Engineer: The target is a putative bacterial pterin-4-alpha-carbinolamine dehydratase.

Target sequence: MNRLSPDEITLHMEQIHGWTRQGEALCKTYKLSGFPAAIAFVTQIGFLAEAAGHHPDIDIRYNKVTLTLTTHDAGGLTMKDFALAAAADEAMG

Starting nanobody: QVQLQESGGGLVQAGGSLRLSCAASGRTFSIKAMGWFRQAPGKEREFVAAISLSSGRTNYADSVKGRFTISRDNAKNTVYLQMNSLKPEDTAVYYCAASEGYLLVPEELYWGQGTQVTVSS

Predicted structure:
């Protein structure tokens, strides 16, 4: 699992929406219709993360869910981070 | 096992429009996303646009946002790239790409043969 080059990061950032780089991590906040919807989304993310063997930091504030992704073993961003980001975006439709 | 056939390229004046088509055939059931890359002479192949075949969610390179629109016809296993307000810098060979994942990762893609788009000033 290899840390991505700057050109690779640029390519994959263009293929996800609303994610920002914060240091060596990807961060996005999703706003759901209410707290039950936020919990449902987090549950779905939990299943996706477990299937991928790669897990985000998840912060829930009422109807807002913030996901933070990085690959600690690589010291930065890898394809696992981008793949899960894309899967999260796909889950929101 | 997936074949991609582009069409719709050609010569057009700056400010004009073209619509590219890409038909997928073969074992297309595993394809989750399709899109377009382009390569101008002397430059590296660059991402243009992508669409999810399941959700219809789209993504665009910054250089084409607002001018290009990607769409799909799942019944025909075909995606389209509507290119409006074309500029000479859009001149390139446009390649259709298909992925078994939701990201178009160049090393993991099925590729078409390419179709030439030339925008004259």
């Amino acid at each position: 699992m290899n840390r991505l080059s700057p050109d690779e990061i640029t390519l994959h950032m263009e293929q996800i929406h609303g994610w920002t780089r914060q240091g060596e991590a990807l961060c996005k906040t999703y706003k759901l219709s209410g707290f039950p919807a936020a919990i449902a989304f987090v549950t779905q993310i939990g299943f996706l993360a477990e299937a991928a063997g790669h897990h985000p930091d998840i912060d829930i504030r009422y109807n807002k869910v913030t996901l933070t992704l990085t690959t600690h073993d690589a010291g930065g961003l890898t394809m696992k981070d981008f793949a899960l980001a894309a899967a999260a975006d796909e889950a929101m439709g | 096992q997936v074949q991609l056939q582009e069409s719709g390229g050609g010569l057009v004046q700056a400010g004009g429009s073209l619509r590219l088509s890409c038909a997928a055939s073969g074992r297309t059931f595993s394809i989750k996303a399709m899109g377009w890359f382009r390569q101008a002479p002397g430059k590296e192949r660059e991402f243009v646009a992508a669409i999810s075949l399941s959700s219809g969610r789209t993504n665009y390179a910054d250089s084409v946002k607002g001018r290009f629109t990607i769409s799909r016809d799942n019944a025909k296993n075909t995606v389209y790239l509507q290119m409006n307000s074309l500029k000479p810098e859009d001149t390139a060979v446009y390649y259709c790409a298909a992925s078994e994942g939701y990201l178009l990762v160049p090393e993991e893609l099925y590729w078409g043969q390419g179709t030439q788009v030339t925008v004259s000033s």

Analyst: The structures and binding effects are all computed estimates that would need confirming by experiment.

Engineer: What do p.Asn59Tyr in the binder's CDR2 and p.Leu103Gln in CDR3 do, numbering sequentially along each chain?

Analyst: The pair is computed to be favorable and becomes the running best. Asn59 touches only the target's Gln15, while tyrosine also reaches Ile16 and His17. Leu103 lies against target Gln15, Phe82 and Ala86; glutamine stays beside Phe82 and hydrogen-bonds to His12 and the Gln15 backbone. An amide may suit this partly polar patch, though either change could be responsible.

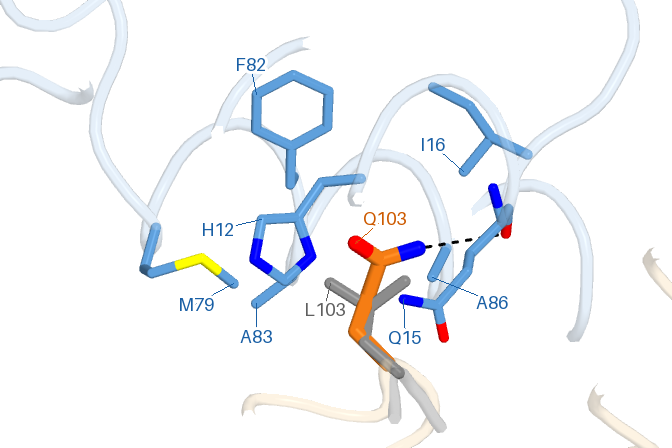
The p.Leu103Gln site, with the old side chain gray, the new one orange, and target residues including His12, Gln15 and Phe82 blue. The close-ups each come from a single predicted structure, whose polar contacts are dashed; some don't hold up in repeat predictions, and the text doesn't count them.

Engineer: How about p.Tyr102Phe with p.Pro106Leu, both in CDR3?

Analyst: This mutant is computed to be about neutral, so the running best stands. Phenylalanine keeps tyrosine's contacts with target Ala87 and Glu90 but misses Ala86, and leucine meets target Leu11 as proline does. The tyrosine hydroxyl seems to contribute little.

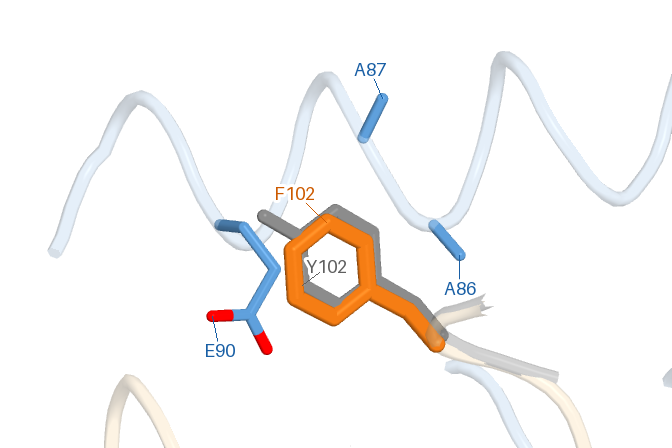
The p.Tyr102Phe change beside target Ala86, Ala87 and Glu90.

Engineer: And p.Thr58Asn in CDR2 with p.Val105Leu in CDR3?

Analyst: They are computed to be strongly unfavorable and are dropped. Where Thr58 only grazes target His17, Asn58 bonds to it through its backbone. However, Val105 touches target His12 and Met79, and leucine keeps only His12. Binder Phe37 also leaves target Leu11, and Gln103 loses its bond to target Gln15. The longer leucine may shift the fit, but its effect is not isolated.

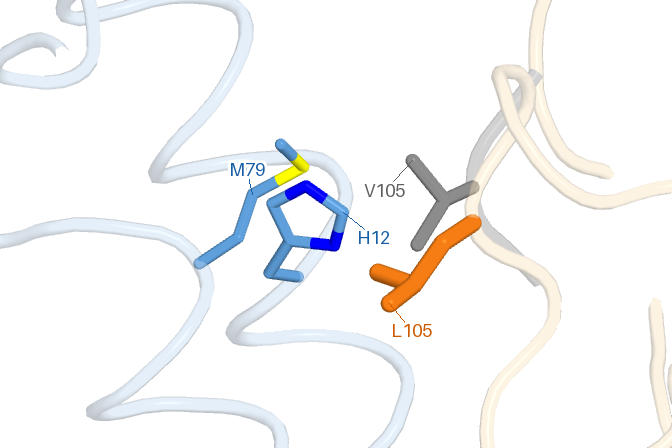
The p.Val105Leu change near target His12 and Met79.

Engineer: What does p.Tyr102Thr do alone?

Analyst: It is computed to be strongly unfavorable, so tyrosine stays. The ring lies across Ala86, Ala87 and Glu90 on a target helix, whereas the threonine mutant cannot be placed reliably. A short, branched side chain probably cannot cover the shallow surface that those alanines offer.

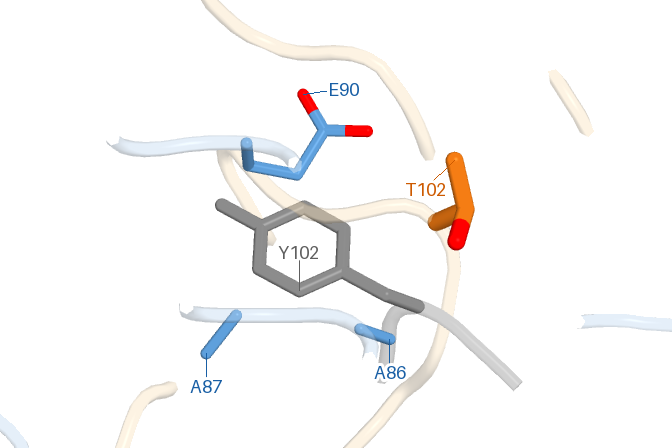
The p.Tyr102Thr change with target Ala86, Ala87 and Glu90.

Engineer: What about p.Ser55Phe in CDR2?

Analyst: That is computed to be unfavorable and is not kept. Serine hydrogen-bonds to the target's Glu90, while phenylalanine rests against its terminal Gly93. Touching a glycine seems poor compensation for taking a donor away from a carboxylate.

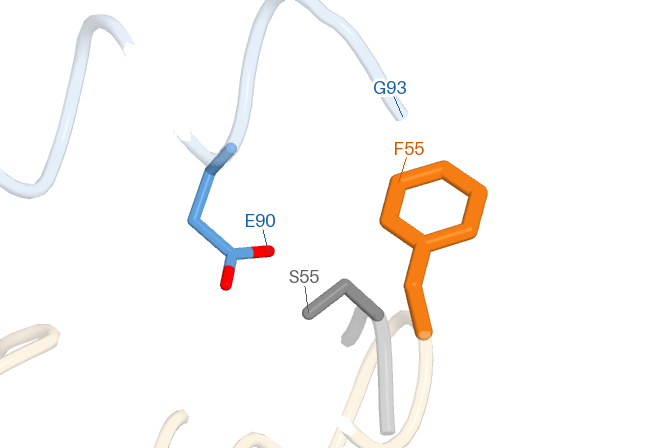
The p.Ser55Phe change near target Glu90 and Gly93.

Engineer: Suppose CDR2 takes p.Arg57Phe and p.Tyr59Ile.

Analyst: The result is computed to be strongly unfavorable, and neither is retained. In the running best, Arg57 bonds to the backbone of target Asp89, and Tyr59 lies along target Gln15 to His17. The mutant has no dependable bound arrangement from which to read contacts. Losing arginine's charge and donors near an acidic patch is one possible cause.

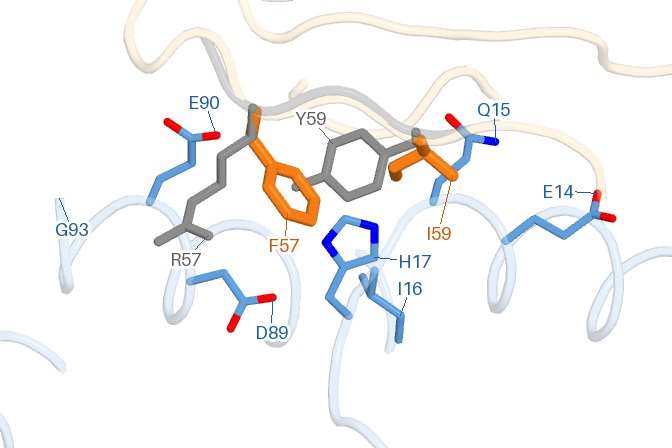
The p.Arg57Phe and p.Tyr59Ile changes laid onto the earlier design's pose, near target Gln15, His17, Asp89 and Glu90.

Engineer: How does p.Ser54His in CDR2 fare with p.Tyr102Ala?

Analyst: This too is computed to be strongly unfavorable and is discarded. It removes a serine that bonds to target Glu90 and the ring covering that helix, and its position on the target is uncertain. Together with the threonine result, this suggests that 102 needs a broad side chain, though histidine may add to the cost.

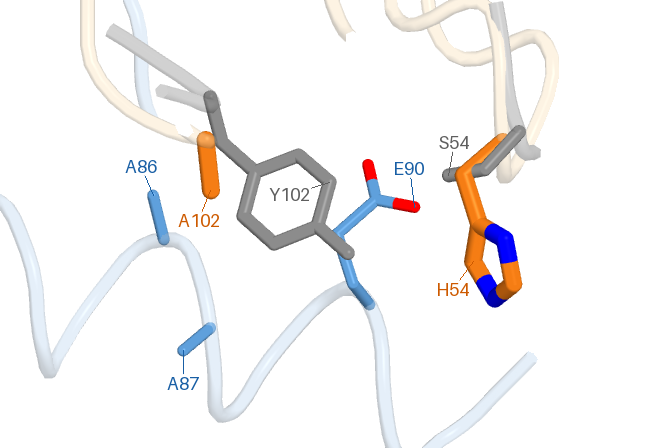
The p.Tyr102Ala and p.Ser54His changes overlaid on the earlier design's pose, with target Ala86, Ala87 and Glu90.

Engineer: What of p.Ser99Ala and p.Leu109Ala, toward the ends of CDR3?

Analyst: Together they are computed to be favorable, and both join the running best. Neither position touches the target consistently, before or after. Binder Gln103 gains a bond to the target's His12 backbone and a contact with Gln15. The alanines may help the loop settle, but no direct contact explains the gain.

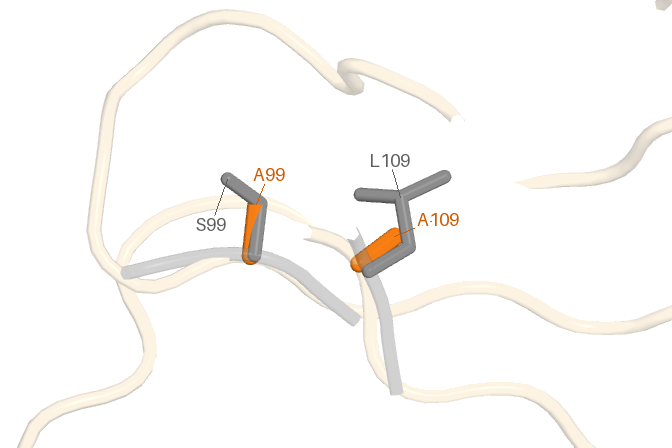
The p.Ser99Ala and p.Leu109Ala changes, with no target residue close enough to draw.

Engineer: And p.Ser55Lys with p.Arg57Asp?

Analyst: The combination is computed to be unfavorable and is set aside. Lys55 trades serine's hydrogen bond to target Glu90 for one to the Asp89 backbone, while brushing Glu90 and Gly93. Asp57 loses arginine's bond to that backbone and brings a negative charge close to Glu90, which probably repels it.

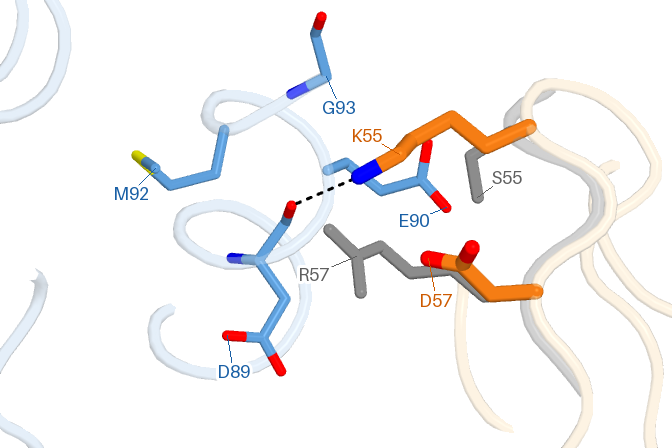
The p.Ser55Lys and p.Arg57Asp changes near target Asp89, Glu90 and Gly93.

Engineer: What happens with p.Tyr59Arg and p.Tyr102Arg?

Analyst: They are computed to be strongly unfavorable, so both tyrosines remain. One ring lies along target Glu14 to His17 and the other over Ala86, Ala87 and Glu90; with arginines, no trustworthy complex emerges. Despite the nearby glutamates, positive charge apparently cannot stand in for both rings at once.

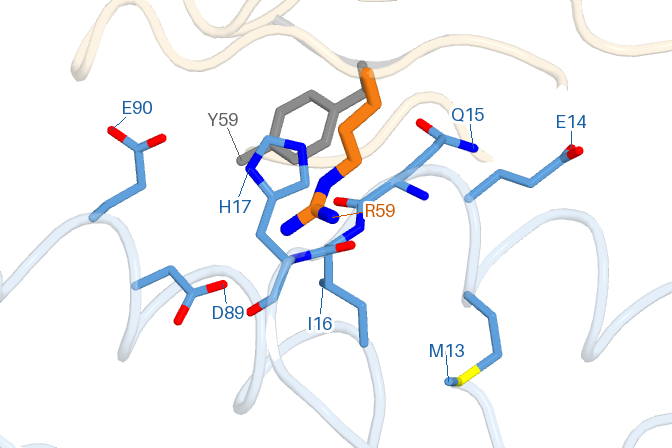
The p.Tyr59Arg change laid onto the earlier design's pose, near target Glu14, Gln15, Ile16 and His17.

Engineer: How about p.Gln103Ile with p.Val105Leu?

Analyst: That mutant is computed to be unfavorable and goes no further. Leu105 preserves valine's contacts with target His12 and Met79. Ile103 sits against target Gln15, Phe82 and Ala86, but its hydrocarbon side chain cannot make glutamine's hydrogen bonds to His12 and Gln15. That loss is a plausible cause, although leucine may contribute.

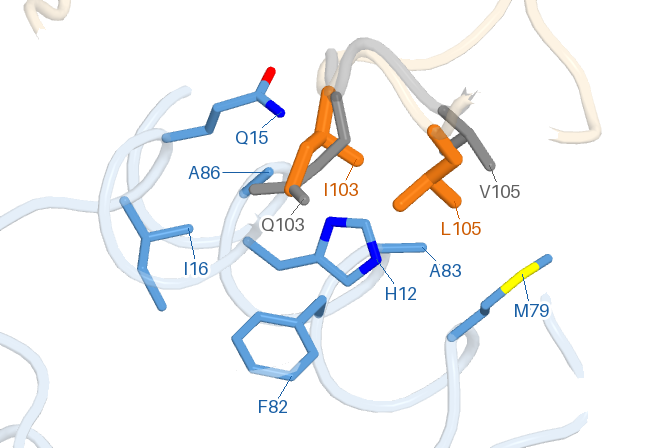
The p.Gln103Ile and p.Val105Leu changes among target His12, Gln15, Met79, Phe82 and Ala86.

Engineer: What about p.Ser52Tyr in CDR2 with p.Tyr102His?

Analyst: The pair is computed to be strongly unfavorable and is rejected. Tyr52 still touches target Glu90 but exchanges serine's hydrogen bond to it for one to Gln15. His102 covers target Ala86 and Ala87 without reaching Glu90, and binder Gln103 loses its bond to the target's Gln15 backbone. Both changes loosen the modelled hold on Glu90, which may explain the decline.

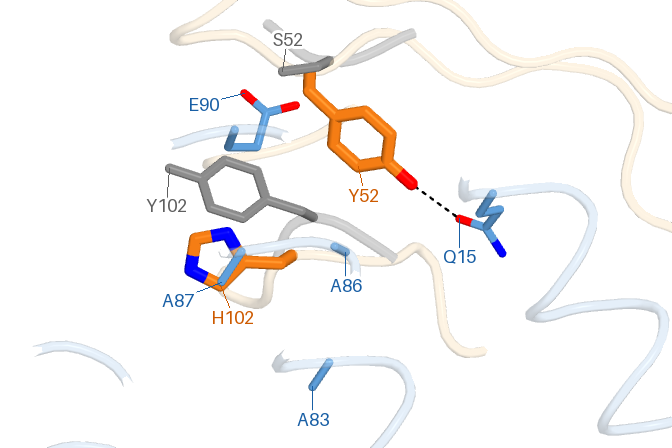
The p.Tyr102His and p.Ser52Tyr changes with target Gln15, Ala86, Ala87 and Glu90.

Engineer: And p.Tyr59Thr with the reversion p.Gln103Leu?

Analyst: These are computed to be unfavorable, leaving the running best as it is. Of tyrosine's target contacts, Thr59 retains only Gln15. Leu103 returns to target Gln15, Phe82 and Ala86 without glutamine's hydrogen bonds, and the binder's framework Phe47 leaves target Leu11. As with isoleucine, this suggests a preference for glutamine at 103, though neither mutant isolates it.

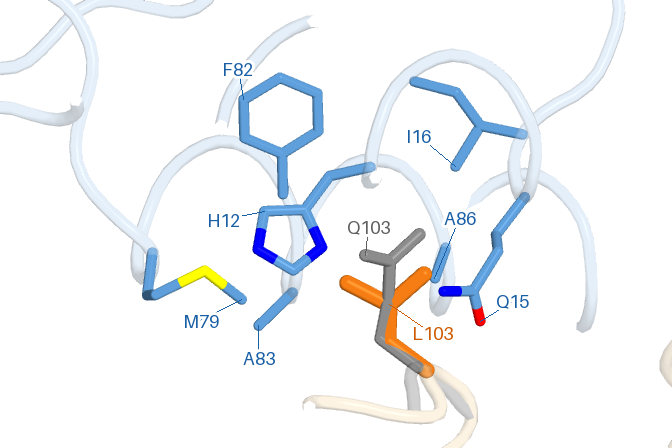
The p.Gln103Leu change among target His12, Gln15, Phe82 and Ala86.

Engineer: What do p.Ser54His and p.Ser55Asn do together?

Analyst: Their effect is computed to be strongly unfavorable, so the serines stay. Position 54 only skims target Glu90 either way, and Asn55 bonds to it as serine does. Binder Arg57 loses its bond to the target's Asp89 backbone. Larger residues may crowd this turn, but the contacts hardly account for so large a drop.

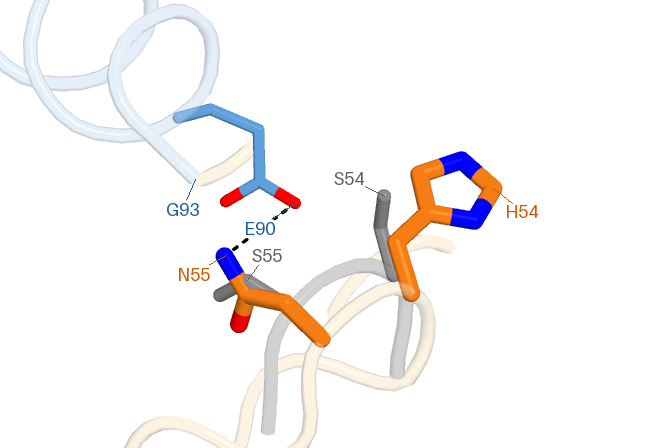
The p.Ser55Asn and p.Ser54His changes near target Glu90 and Gly93.

Engineer: How does p.Ser52Arg fare with p.Tyr102Phe?

Analyst: This mutant is computed to be favorable and takes over as the running best. Where serine offers target Glu90 a hydrogen bond, Arg52 forms a salt bridge and also bonds to the target's Gln15 backbone. Binder Arg57 gains a salt bridge to Glu90 too. Phe102 keeps tyrosine's contacts, so arginine's charge and reach are the likelier source of the gain.

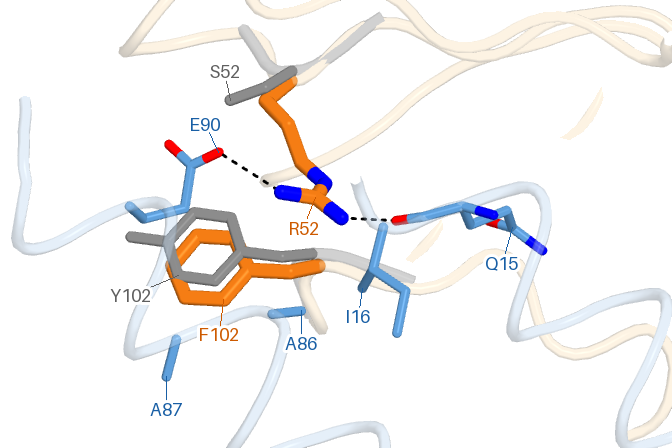
The p.Tyr102Phe and p.Ser52Arg changes with target Gln15, Ala86, Ala87 and Glu90.

Engineer: What does p.Tyr59Ala do alone?

Analyst: It is computed to be favorable and is carried forward. Alanine keeps the contact with target Gln15 and gives up Ile16 and His17. Binder Arg57 now leans on target Asp89, while Gln103 picks up target Ala86 but loses its Gln15 contacts and its packing against His12. The contacts do not clearly explain the gain. Perhaps the small side chain leaves its neighbors more room now that Arg52 is present.

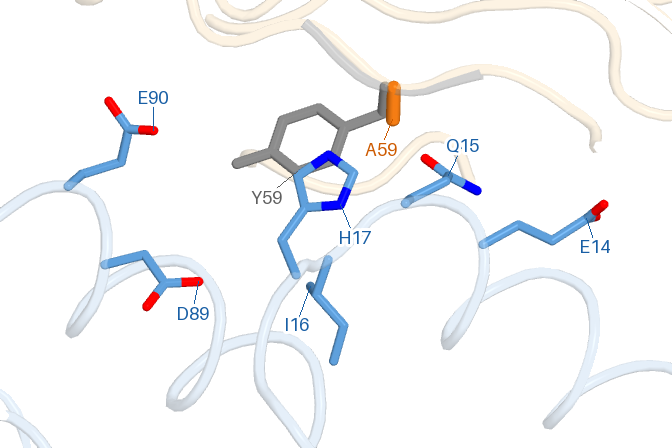
The p.Tyr59Ala change near target Gln15, Ile16, His17 and Asp89.

Engineer: And p.Arg57Lys with p.Phe102Tyr?

Analyst: They are computed to be roughly neutral and are not adopted. Lysine keeps arginine's bond to the target's Gly93 backbone and touches Glu90, but lacks the salt bridge and the Asp89 contacts. Its positive charge may be enough near these acids. Either ring at 102 meets the same residues.

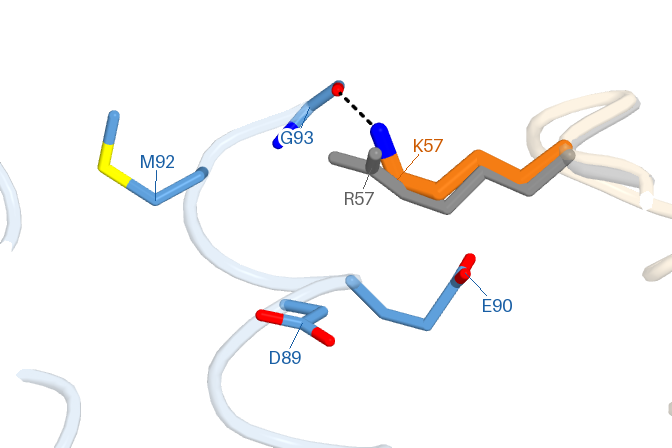
The p.Arg57Lys change beside target Asp89, Glu90 and Gly93.

Engineer: What about p.Phe102Tyr by itself?

Analyst: Alone, it is also computed to be about neutral, so phenylalanine stays. Both rings cover target Ala86, Ala87 and Glu90. The hydroxyl appears dispensable, which supports crediting Arg52 for the earlier paired gain.

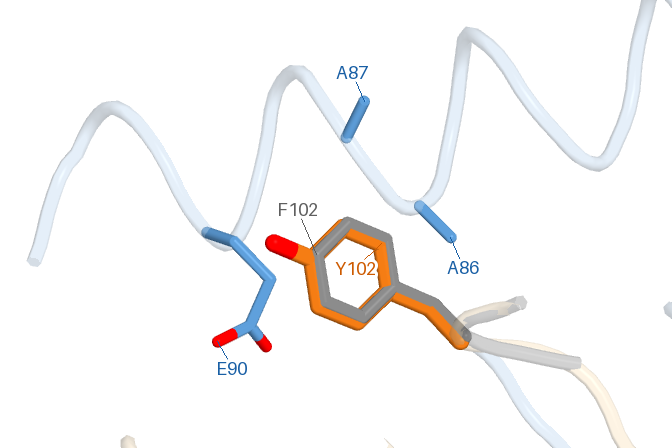
The p.Phe102Tyr change against target Ala86, Ala87 and Glu90.

Engineer: And p.Arg57Gln with p.Phe102Tyr?

Analyst: That pairing is computed to be unfavorable and is dropped. The ring's contacts are unchanged, and Gln57 still bonds to the backbone of target Asp89 and Gly93. However, the salt bridges to target Glu90 from binder positions 57 and 52 both disappear. Since tyrosine is neutral alone or with Lys57, the missing positive charge is the likely cause.

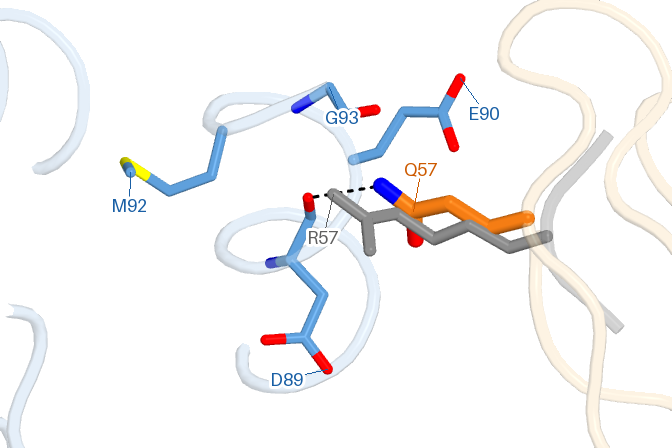
The p.Arg57Gln change beside target Asp89, Glu90 and Gly93.

Engineer: Which design is best overall?

Analyst: The one carrying p.Ser52Arg, p.Asn59Ala, p.Ser99Ala, p.Tyr102Phe, p.Leu103Gln and p.Leu109Ala. It is computed to be far more favorable than the start, with a confidently predicted interface.

Final sequence: QVQLQESGGGLVQAGGSLRLSCAASGRTFSIKAMGWFRQAPGKEREFVAAIRLSSGRTAYADSVKGRFTISRDNAKNTVYLQMNSLKPEDTAVYYCAAAEGFQLVPEEAYWGQGTQVTVSS

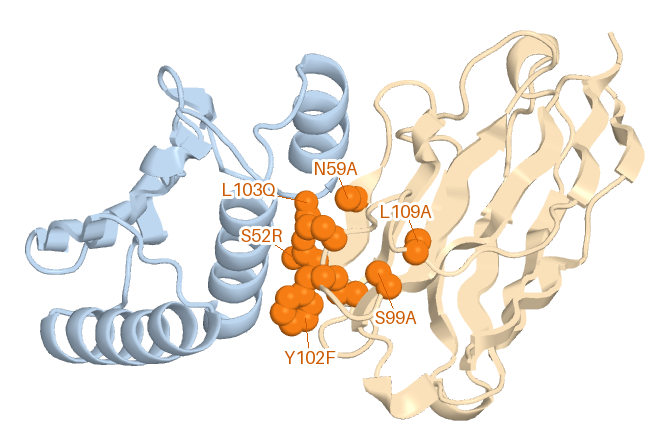
The whole final complex, target pale blue and binder pale orange, with side chains that differ from the start as orange spheres.

Engineer: What does this target want from a binder?

Analyst: The predictions favor positive charge around the target's Glu90, from arginine at binder position 52 and arginine or lysine at 57, with a small donor, serine, at 55. They favor phenylalanine or tyrosine at 102 to cover target Ala86 and Ala87, and apparently glutamine at 103 to bond with target His12. Alanine suits 59 alongside Arg52, and suits 99 and 109 as a pair. Binder Phe37, Phe47 and Pro106 supply nonpolar contact with target Leu11, Val105 meets target His12 and Met79, and the backbone of binder Leu104 bonds to target Gln15.

The predictions disfavor an uncharged or acidic residue at 57, bulkier residues at 54 and 55, a small or more polar replacement for the ring at 102, an aliphatic residue at 103 and leucine at 105. Much of that evidence comes from paired changes, so the individual preferences remain inferences.